The target is a CSD domain-containing protein from Pedobacter: MRKGTIIHIDQSVGFGFIQDENEQEITFCLNLNENLSAGDLVEFKIELTAYGLTATNLRLLLHI

The starting binder is an antibody Fv, with heavy and light variable domains: VH: EVQLVQSGAEVKKPGESLKISCKGSGYGFDEGFVGWVRQMPGKGLEWMGIINLSNSGTRYSPSFQGQVTISADKSISTAYLQWSSLKASDTAMYYCARLVPGDDPRDIEIYWGQGTLVTVSS VL: QSVLTQPPSVSGAPGQRVTISCTGSSSNMGAGTFVHWYQQLPGTAPKLLIYGKKTSPSGVPDRFSGSKSGTSASLAITGLQSEDEADYYCQSWDSSLKTSVFGGGTKLTVL

Co-folded model of the target and the binder:
């Protein structure tokens, strides 16, 4: 599990970006039943999906 | 190659039900999102809602919450937009759109269906 | 009435620069909010031109660009061509309304 901060969340298109502890940007897909915001600290896993390397299994650590 | 083919035009009366479809091919239909957009005659675009194909989670515009149902059947690569009781004000063009990340994680690609014209009149 | 305000029409001559404005509020144009731009050619489905502040990944010329300042966004088209004649829409997420919103659309005429 990696840690990172949500730097963008775009609910109109269902995707967002996390900046991890190494300042790498990683795309994630919204589950749509979550209340996530930019600035939130999350744990996540990087997996190869149909869309390439994406962040999965997001778990909210700190809601900002 | 991602393609979306929507069901054909519909002519309906108020109070009738309707389910229109959006069939995908090419890119995997079991992940990502499908969105629905309404365009009334001579008017602009209106966001209706979105479905996450991985978990079937949905989000609706408040203007459409309780008015339509968005769903998908991944076994046949098809998303749906459904009314239980049509109104004359539902007369519009309806587009589906498949939303996927591009090769760069900061890029998004959107693939559109051709549109389904729904006409509701007495 | 659209939550995002666009001029109903703009025009320009071939080779010139035009801009299309999109004005909102802090709930839909605040910091960290992406504004997307779509082109809709007559009789066709919309096409994504700008995702946030950069051009779409493929098929969109560099002469299309987006910017955002305060509660307003702008689509700039340089080197205007006849094929740019279309309707243009901005889109963003409104955090108060909890919905995506489109501008009312701008018809671009190439003279």
């Amino acid at each position: 599990m990696r840690k990172g901060t949500i730097i963008h969340i775009d609910q109109s298109v269902g995707f967002g970006f996390i900046q991890d502890e190494n300042e790498q940007e990683i795309t994630f897909c919204l589950n749509l039943n979550e209340n996530l915001s930019a600035g939130d600290l999350v744990e996540f896993k990087i997996e190869l999906t149909a869309y390439g390397l994406t962040a999965t299994n997001l778990r909210l650590l700190l809601h900002i | 190659e991602v393609q979306l083919v929507q069901s054909g035009a519909e002519v309906k009366k108020p109070g009738e039900s309707l389910k229109i479809s959006c069939k995908g091919s090419g890119y995997g239909f079991d992940e990502g999102f499908v969105g629905w957009v309404r365009q009334m005659p001579g008017k602009g675009l209106e966001w209706m809602g979105i479905i996450n194909l991985s978990n079937s989670g949905t989000r609706y515009s408040p203007s459409f919450q309780g008015q339509v149902t968005i769903s998908a059947d991944k076994s046949i690569s098809t998303a749906y937009l459904q009314w239980s009781s049509l109104k004359a004000s539902d007369t519009a063009m309806y587009y589906c759109a498949r939303l996927v990340p591009g090769d760069d994680p900061r890029d998004i690609e959107i693939y559109w269906g051709q549109g389904t014209l729904v006409t509701v009149s007495s | 009435q659209s939550v995002l305000t666009q001029p109903p029409s703009v025009s320009g001559a071939p080779g010139q620069r035009v801009t299309i404005s999109c004005t909102g509020s802090s709930s839909n144009m605040g910091a960290g909010t992406f504004v997307h731009w779509y082109q809709q050619l007559p009789g066709t489905a919309p096409k994504l031109l700008i995702y946030g502040k950069k051009t779409s990944p493929s098929g969109v010329p560099d002469r299309f660009s987006g910017s955002k300042s305060g509660t307003s966004a702008s689509l700039a088209i340089t080197g205007l061509q006849s094929e740019d004649e279309a309707d243009y829409y901005c889109q963003s997420w409104d955090s108060s309304l909890k919905t995506s919103v489109f501008g009312g659309g701008t018809k671009l005429t190439v003279l």

Binder residues carry the prefix H: or L: and are numbered sequentially along each chain; target residues have no prefix. The site combines strand residues, including Phe15, Phe17 and Glu25, with loops bearing Gln11 to Val13, Leu30 to Glu34, and Tyr51. All structures and outcomes come from comparing computed models, and none is measured.

## Mutant 1

We begin with H:Ile108→Ala/L:Phe34→Tyr. The isoleucine rests on Phe15, and the phenylalanine on His8 and Phe17. This binder is predicted to hold the target more loosely than the start, which remains the running best. No reliable pose emerges. Alanine may cover Phe15 poorly, but the added hydroxyl could also be responsible.

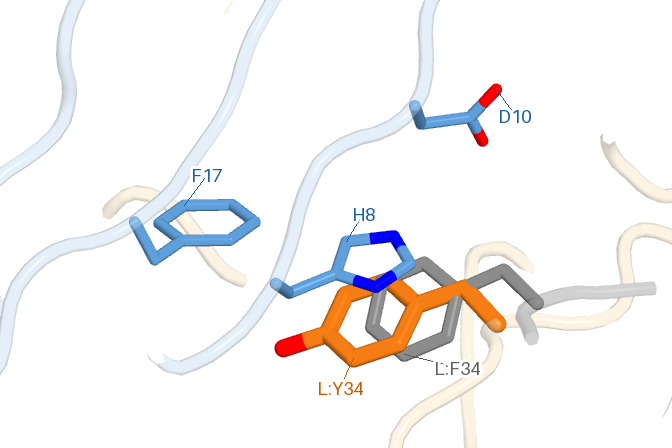
L:Phe34→Tyr near His8, Asp10 and Phe17, with the old side chain gray, the new one orange and target residues blue. The close-ups each come from a single predicted structure, whose polar contacts are dashed; the text follows the consensus of the predictions, so the two can differ.

## Mutant 2

In H:Ile51→Trp/H:Arg59→His, the original isoleucine grazes Leu32 and the arginine hydrogen-bonds to Gln11. The computed result is weaker binding. The placement is uncertain, so tryptophan's bulk and histidine's shorter reach are only possible causes.

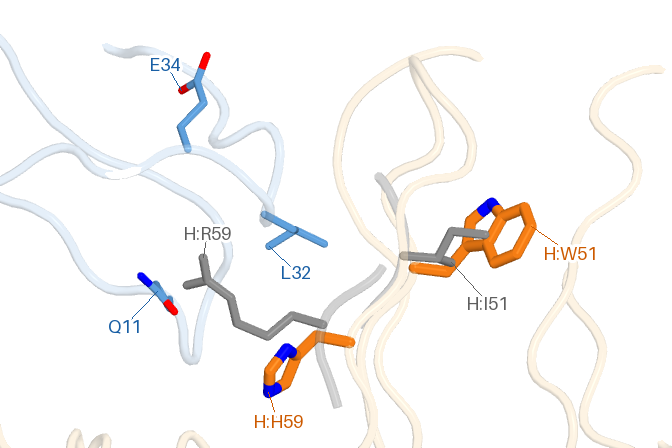
H:Ile51→Trp/H:Arg59→His with Gln11, Leu32 and Glu34.

## Mutant 3

L:Gln91→Leu/L:Trp93→Thr alters CDR-L3, where glutamine brushes Ser12 and tryptophan lies against Gln11. Predicted binding comes out about equal to the running best, and the pair is not kept. L:Leu91 packs against Ser12 and L:Thr93 hydrogen-bonds to the Gln11 backbone. Such gains may offset heavy-chain contacts lost at Phe15 and Tyr51.

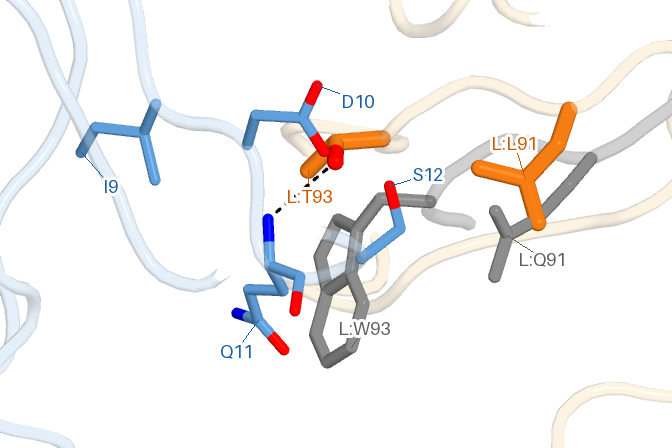
L:Gln91→Leu/L:Trp93→Thr beside Ile9 to Ser12.

## Mutant 4

L:Phe34→Leu/L:Trp93→Tyr replaces one ring lying on His8 and Phe17 and another on Gln11. The pair compromises predicted affinity. Both side chains shrink and may bury less surface, but there is no dependable pose to confirm this.

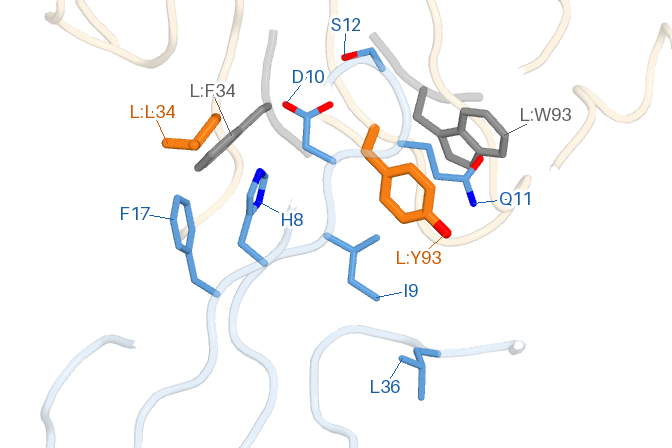
L:Phe34→Leu/L:Trp93→Tyr near His8, Gln11 and Phe17.

## Mutant 5

H:Val100→Glu changes a CDR-H3 residue that leans on Tyr51. It yields a binder expected to grip less firmly than the running best. Its contacts are unresolved; in these surroundings, the carboxylate may give up water without adequate compensation.

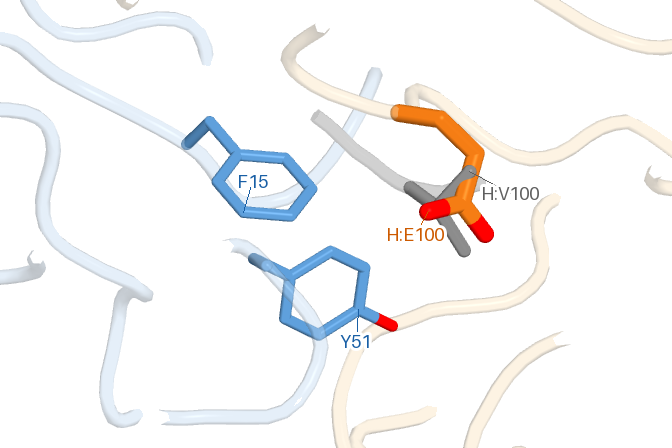
H:Val100→Glu with Phe15 and Tyr51.

## Mutant 6

L:Trp93→Tyr now appears alone, changing the ring against Gln11. All told, this variant is predicted to bind more weakly. Although no pose is settled, this replacement could account for mutant 4 without any harm from L:Leu34. Size alone seems an insufficient explanation, since the smaller threonine is tolerated alongside L:Leu91.

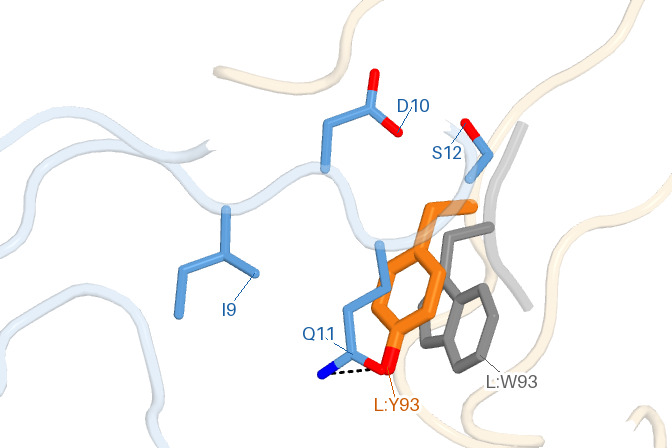
L:Trp93→Tyr beside Ile9 to Ser12.

## Mutant 7

In H:Tyr27→Phe/H:Ile108→Trp, the original tyrosine skims Ala50 and the isoleucine covers Phe15. The modelled binder holds the target much like the running best, which stays. H:Phe27 meets Ala50 and Tyr51, while H:Trp108 spreads over Phe15, Phe17 and Thr27. However, H:Asn55 loses its hydrogen bond to the Asn31 backbone. Broader packing need not bring a net benefit.

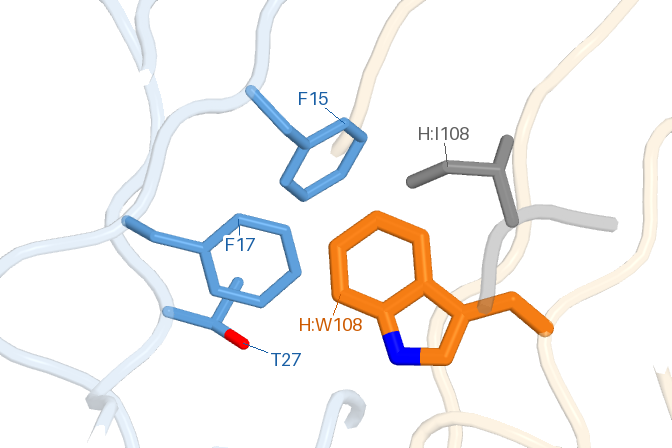
H:Ile108→Trp with Phe15, Phe17 and Thr27.

## Mutant 8

H:Arg98→Met replaces a CDR-H3 arginine that hydrogen-bonds to Tyr51. Computation gives weaker binding. No trustworthy pose results, but methionine's side chain cannot donate a hydrogen bond, so the missing bond or charge is a likely cause.

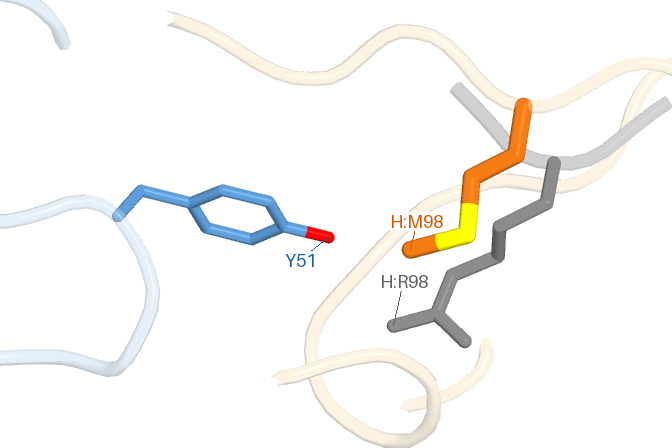
H:Arg98→Met beside Tyr51.

## Mutant 9

L:Ser100→Gly changes a CDR-L3 serine that touches and hydrogen-bonds to Ser12. Predicted binding comes out stronger, and this becomes the running best. Glycine hardly reaches Ser12, but H:Trp47 and L:Trp93 now pack against that residue and L:Gln91 hydrogen-bonds to it. Removing a side chain apparently lets Ser12 settle among other partners, outweighing the loss of the bond from H:Asn55 to the Asn31 backbone.

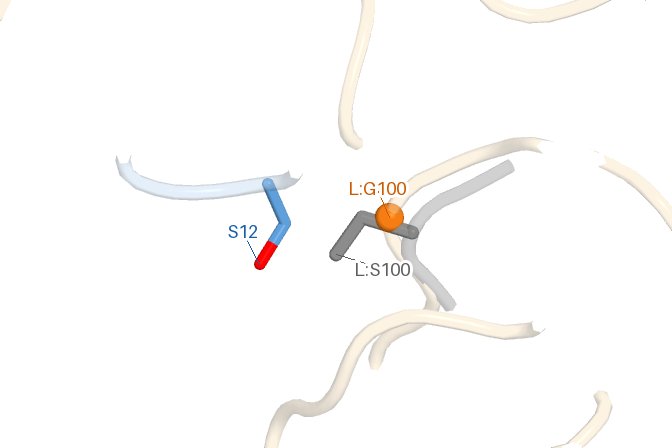
L:Ser100→Gly beside Ser12.

## Mutant 10

H:Arg59→Pro/H:Arg106→Gln replaces two arginines. The first hydrogen-bonds to Gln11 and the Leu32 backbone; the second lies on Phe17 and forms a salt bridge with Glu25. The pair severely compromises predicted affinity. The model finds no convincing pose. Neutral glutamine cannot keep the salt bridge and proline cannot donate hydrogen bonds, so either could be responsible.

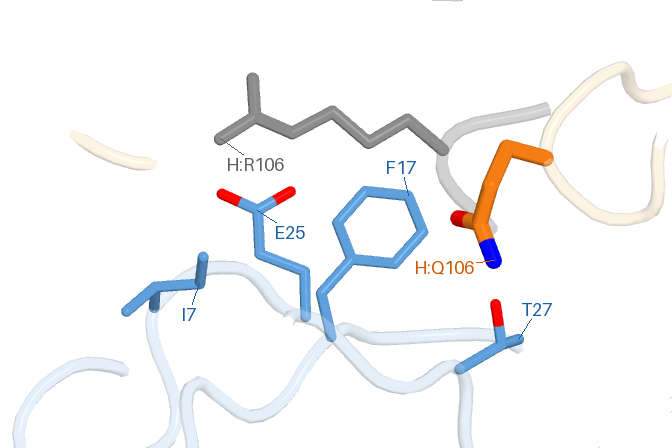
H:Arg106→Gln, laid onto the earlier design's pose, near Phe17, Glu25 and Thr27.

## Mutant 11

In L:Gln91→Phe/L:Trp93→Leu, the original glutamine hydrogen-bonds to Ser12 and the tryptophan covers Gln11 and Ser12. The resulting binder is expected to grip far less firmly. Its placement is unclear. Phenylalanine may crowd Ser12 while removing a polar partner, and leucine may enclose it less well.

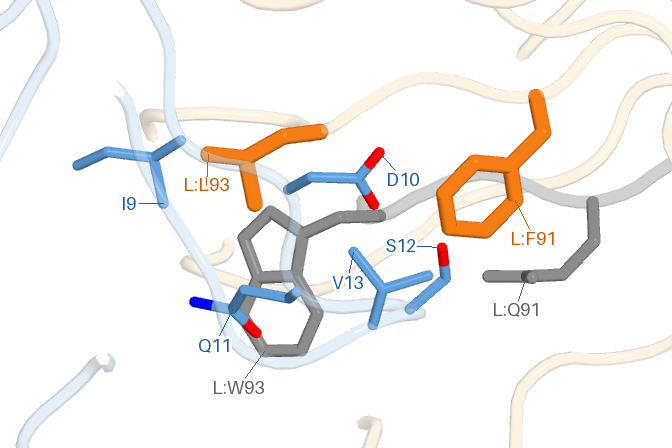
L:Gln91→Phe/L:Trp93→Leu beside Ile9 to Val13.

## Mutant 12

H:Glu31→Gln/H:Gly57→Asn changes a CDR-H1 glutamate resting on Tyr51 and a CDR-H2 glycine just reaching Asn31 and Leu32. Overall, the variant is predicted to bind more strongly, and both replacements carry forward. H:Gln31 stays on Tyr51, while H:Asn57 hydrogen-bonds to the Asn31 backbone. That bond is a plausible reason, though removing the charge may also help.

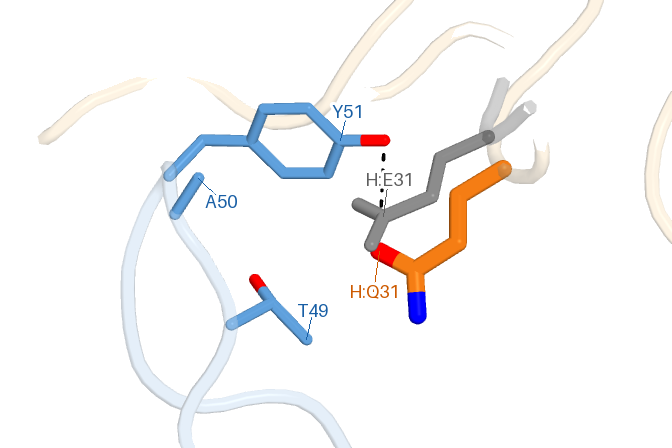
H:Glu31→Gln with Thr49, Ala50 and Tyr51.

## Mutant 13

H:Gln31→Glu/H:Val100→Pro alters two residues packed against Tyr51. This binder is predicted to hold the target much more loosely. Both new residues only graze Tyr51, and H:Pro101 leaves Phe15 and Tyr51 for Ala50. CDR-H3 seems to shift off the aromatic surface, and a new backbone hydrogen bond from H:Leu99 to Tyr51 apparently cannot compensate.

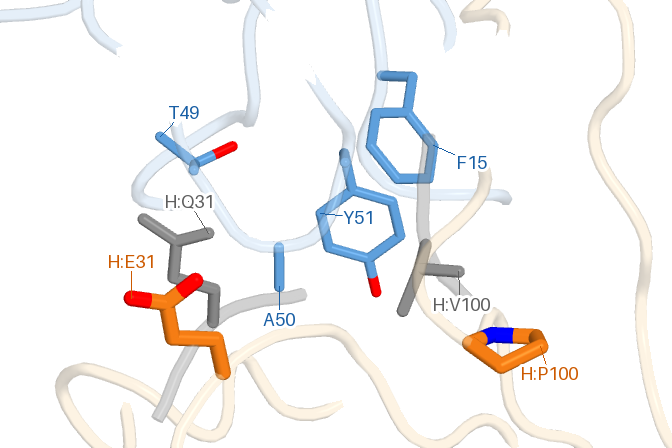
H:Gln31→Glu/H:Val100→Pro near Phe15 and Thr49 to Tyr51.

## Mutant 14

In H:Phe33→Tyr/H:Asn52→Trp, the original phenylalanine nestles among Gly14, Phe15, Cys29, Leu30 and Leu32. The asparagine touches Leu32 and hydrogen-bonds to the Leu30 backbone. The computed result is far weaker binding. With no reliable pose, we can only infer that this snug region lacks room for the hydroxyl, the indole or both.

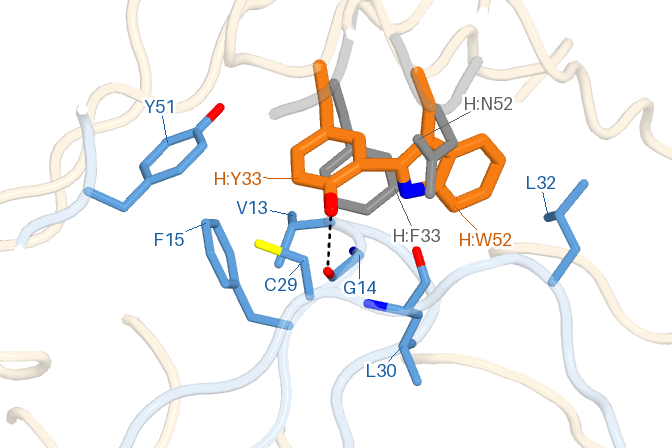
H:Phe33→Tyr/H:Asn52→Trp with Gly14, Phe15, Cys29, Leu30 and Leu32.

## Mutant 15

H:Leu99→Pro/L:Phe34→Ile changes a leucine on Val13 and the ring on His8 and Phe17. Predicted binding comes out stronger, giving a new running best. H:Pro99 contacts both Val13 and Phe15. L:Ile34 retains only His8, but H:Pro105 moves onto Phe17, giving up its backbone bond to Thr27, and L:Tyr51 hydrogen-bonds to Asp10. Proline may hold CDR-H3 in a suitable shape, despite H:Asp104 nearing the like-charged Glu25, although neither replacement is tested alone.

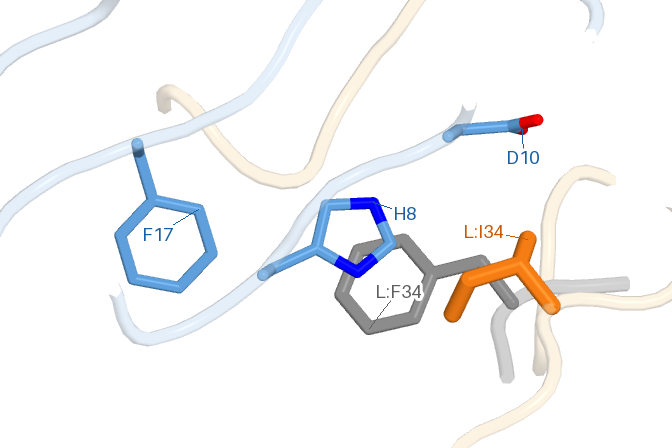
L:Phe34→Ile with His8, Asp10 and Phe17.

## Mutant 16

In H:Ile50→Trp/H:Arg59→Lys, the original isoleucine touches Val13 and Leu32, and the arginine hydrogen-bonds to Gln11 and the Leu32 backbone. The pair sharply reduces predicted affinity. H:Trp50 spans Gln11 to Gly14 and Leu32, while H:Lys59 touches Leu32 without either hydrogen bond. Ser12 loses H:Trp47 and L:Gln91, and Phe15 loses H:Phe33, suggesting that the new contacts displace more useful ones.

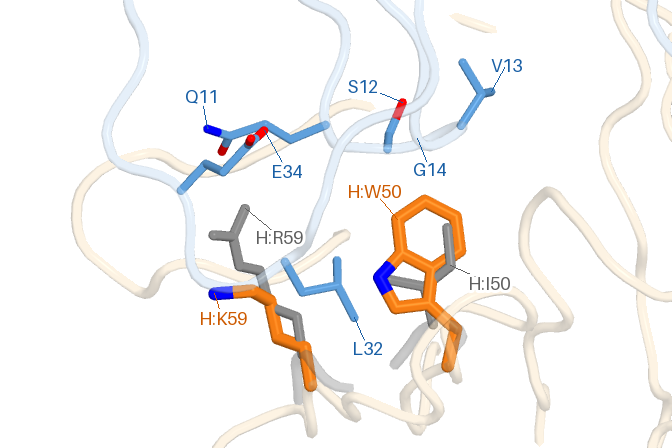
H:Ile50→Trp/H:Arg59→Lys near Gln11 to Gly14, Leu32 and Glu34.

## Mutant 17

H:Tyr27→Leu/H:Val100→Glu replaces a tyrosine now lying on Ala50 and Tyr51 and a valine now just brushing Tyr51. All told, the variant is predicted to bind more strongly, and it is kept. H:Leu27 makes no consistent contact, H:Glu100 packs against Tyr51 and hydrogen-bonds to it, and H:Gln31 gains a hydrogen bond to Thr49. The same glutamate is unfavorable in mutant 5, so its effect probably depends on H:Leu27 or on intervening replacements such as H:Pro99.

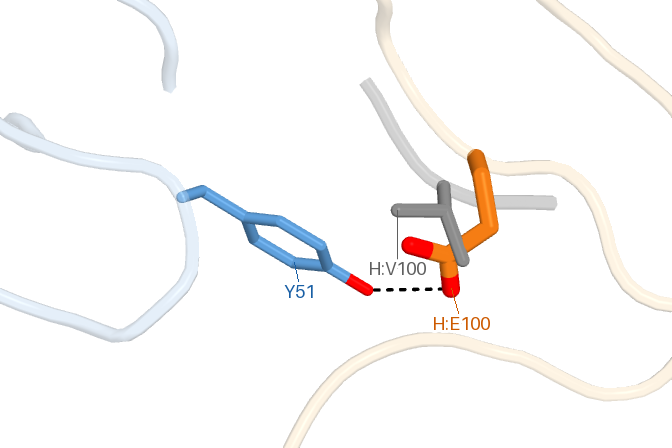
H:Val100→Glu beside Tyr51.

## The overall best

Mutant 17 ranks highest, with predicted binding far stronger than the start. It carries H:Tyr27→Leu/H:Glu31→Gln/H:Gly57→Asn/H:Leu99→Pro/H:Val100→Glu and L:Phe34→Ile/L:Ser100→Gly.

Its sequence is: VH: EVQLVQSGAEVKKPGESLKISCKGSGLGFDQGFVGWVRQMPGKGLEWMGIINLSNSNTRYSPSFQGQVTISADKSISTAYLQWSSLKASDTAMYYCARPEPGDDPRDIEIYWGQGTLVTVSS VL: QSVLTQPPSVSGAPGQRVTISCTGSSSNMGAGTIVHWYQQLPGTAPKLLIYGKKTSPSGVPDRFSGSKSGTSASLAITGLQSEDEADYYCQSWDSSLKTGVFGGGTKLTVL

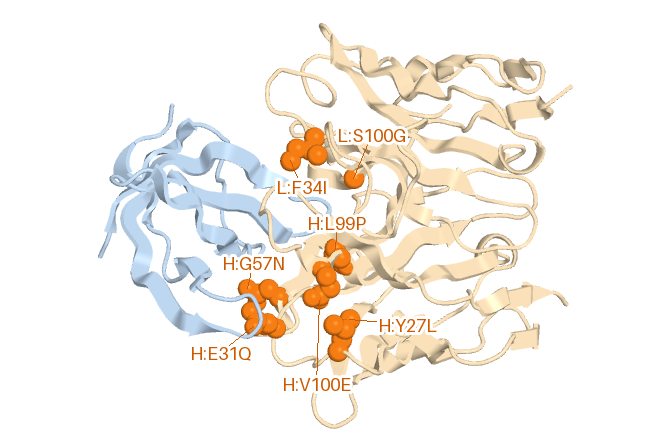
The whole final complex, with the target pale blue, the binder pale orange and side chains that differ from the start as orange spheres.

## What this target wants

The predictions favor a closely fitted nonpolar center: H:Phe33 and H:Ile50 against the surface formed by Val13, Phe15 and Leu32, with prolines at H:99, H:101 and H:105 across Phe15, Phe17 and Tyr51. Around Ser12, they favor glycine at L:100, which appears to leave room for H:Trp47, L:Gln91 and L:Trp93.

Around that center, they favor polar side chains. H:Asn52, H:Asn57 and H:Arg59 bond to the backbone of the Leu30 to Glu34 loop, H:Arg106 pairs with Glu25, and L:His36 and L:Tyr51 bond to Asp10. H:Gln31 and, given suitable neighbors, H:Glu100 engage Thr49 to Tyr51.

In the starting background, the predictions disfavor tyrosine at L:93, methionine at H:98 and glutamate alone at H:100. Less certainly, because these replacements come in pairs, they disfavor extra bulk at H:33 and H:50 to H:52, proline at H:100, and losing arginine at H:59 or H:106.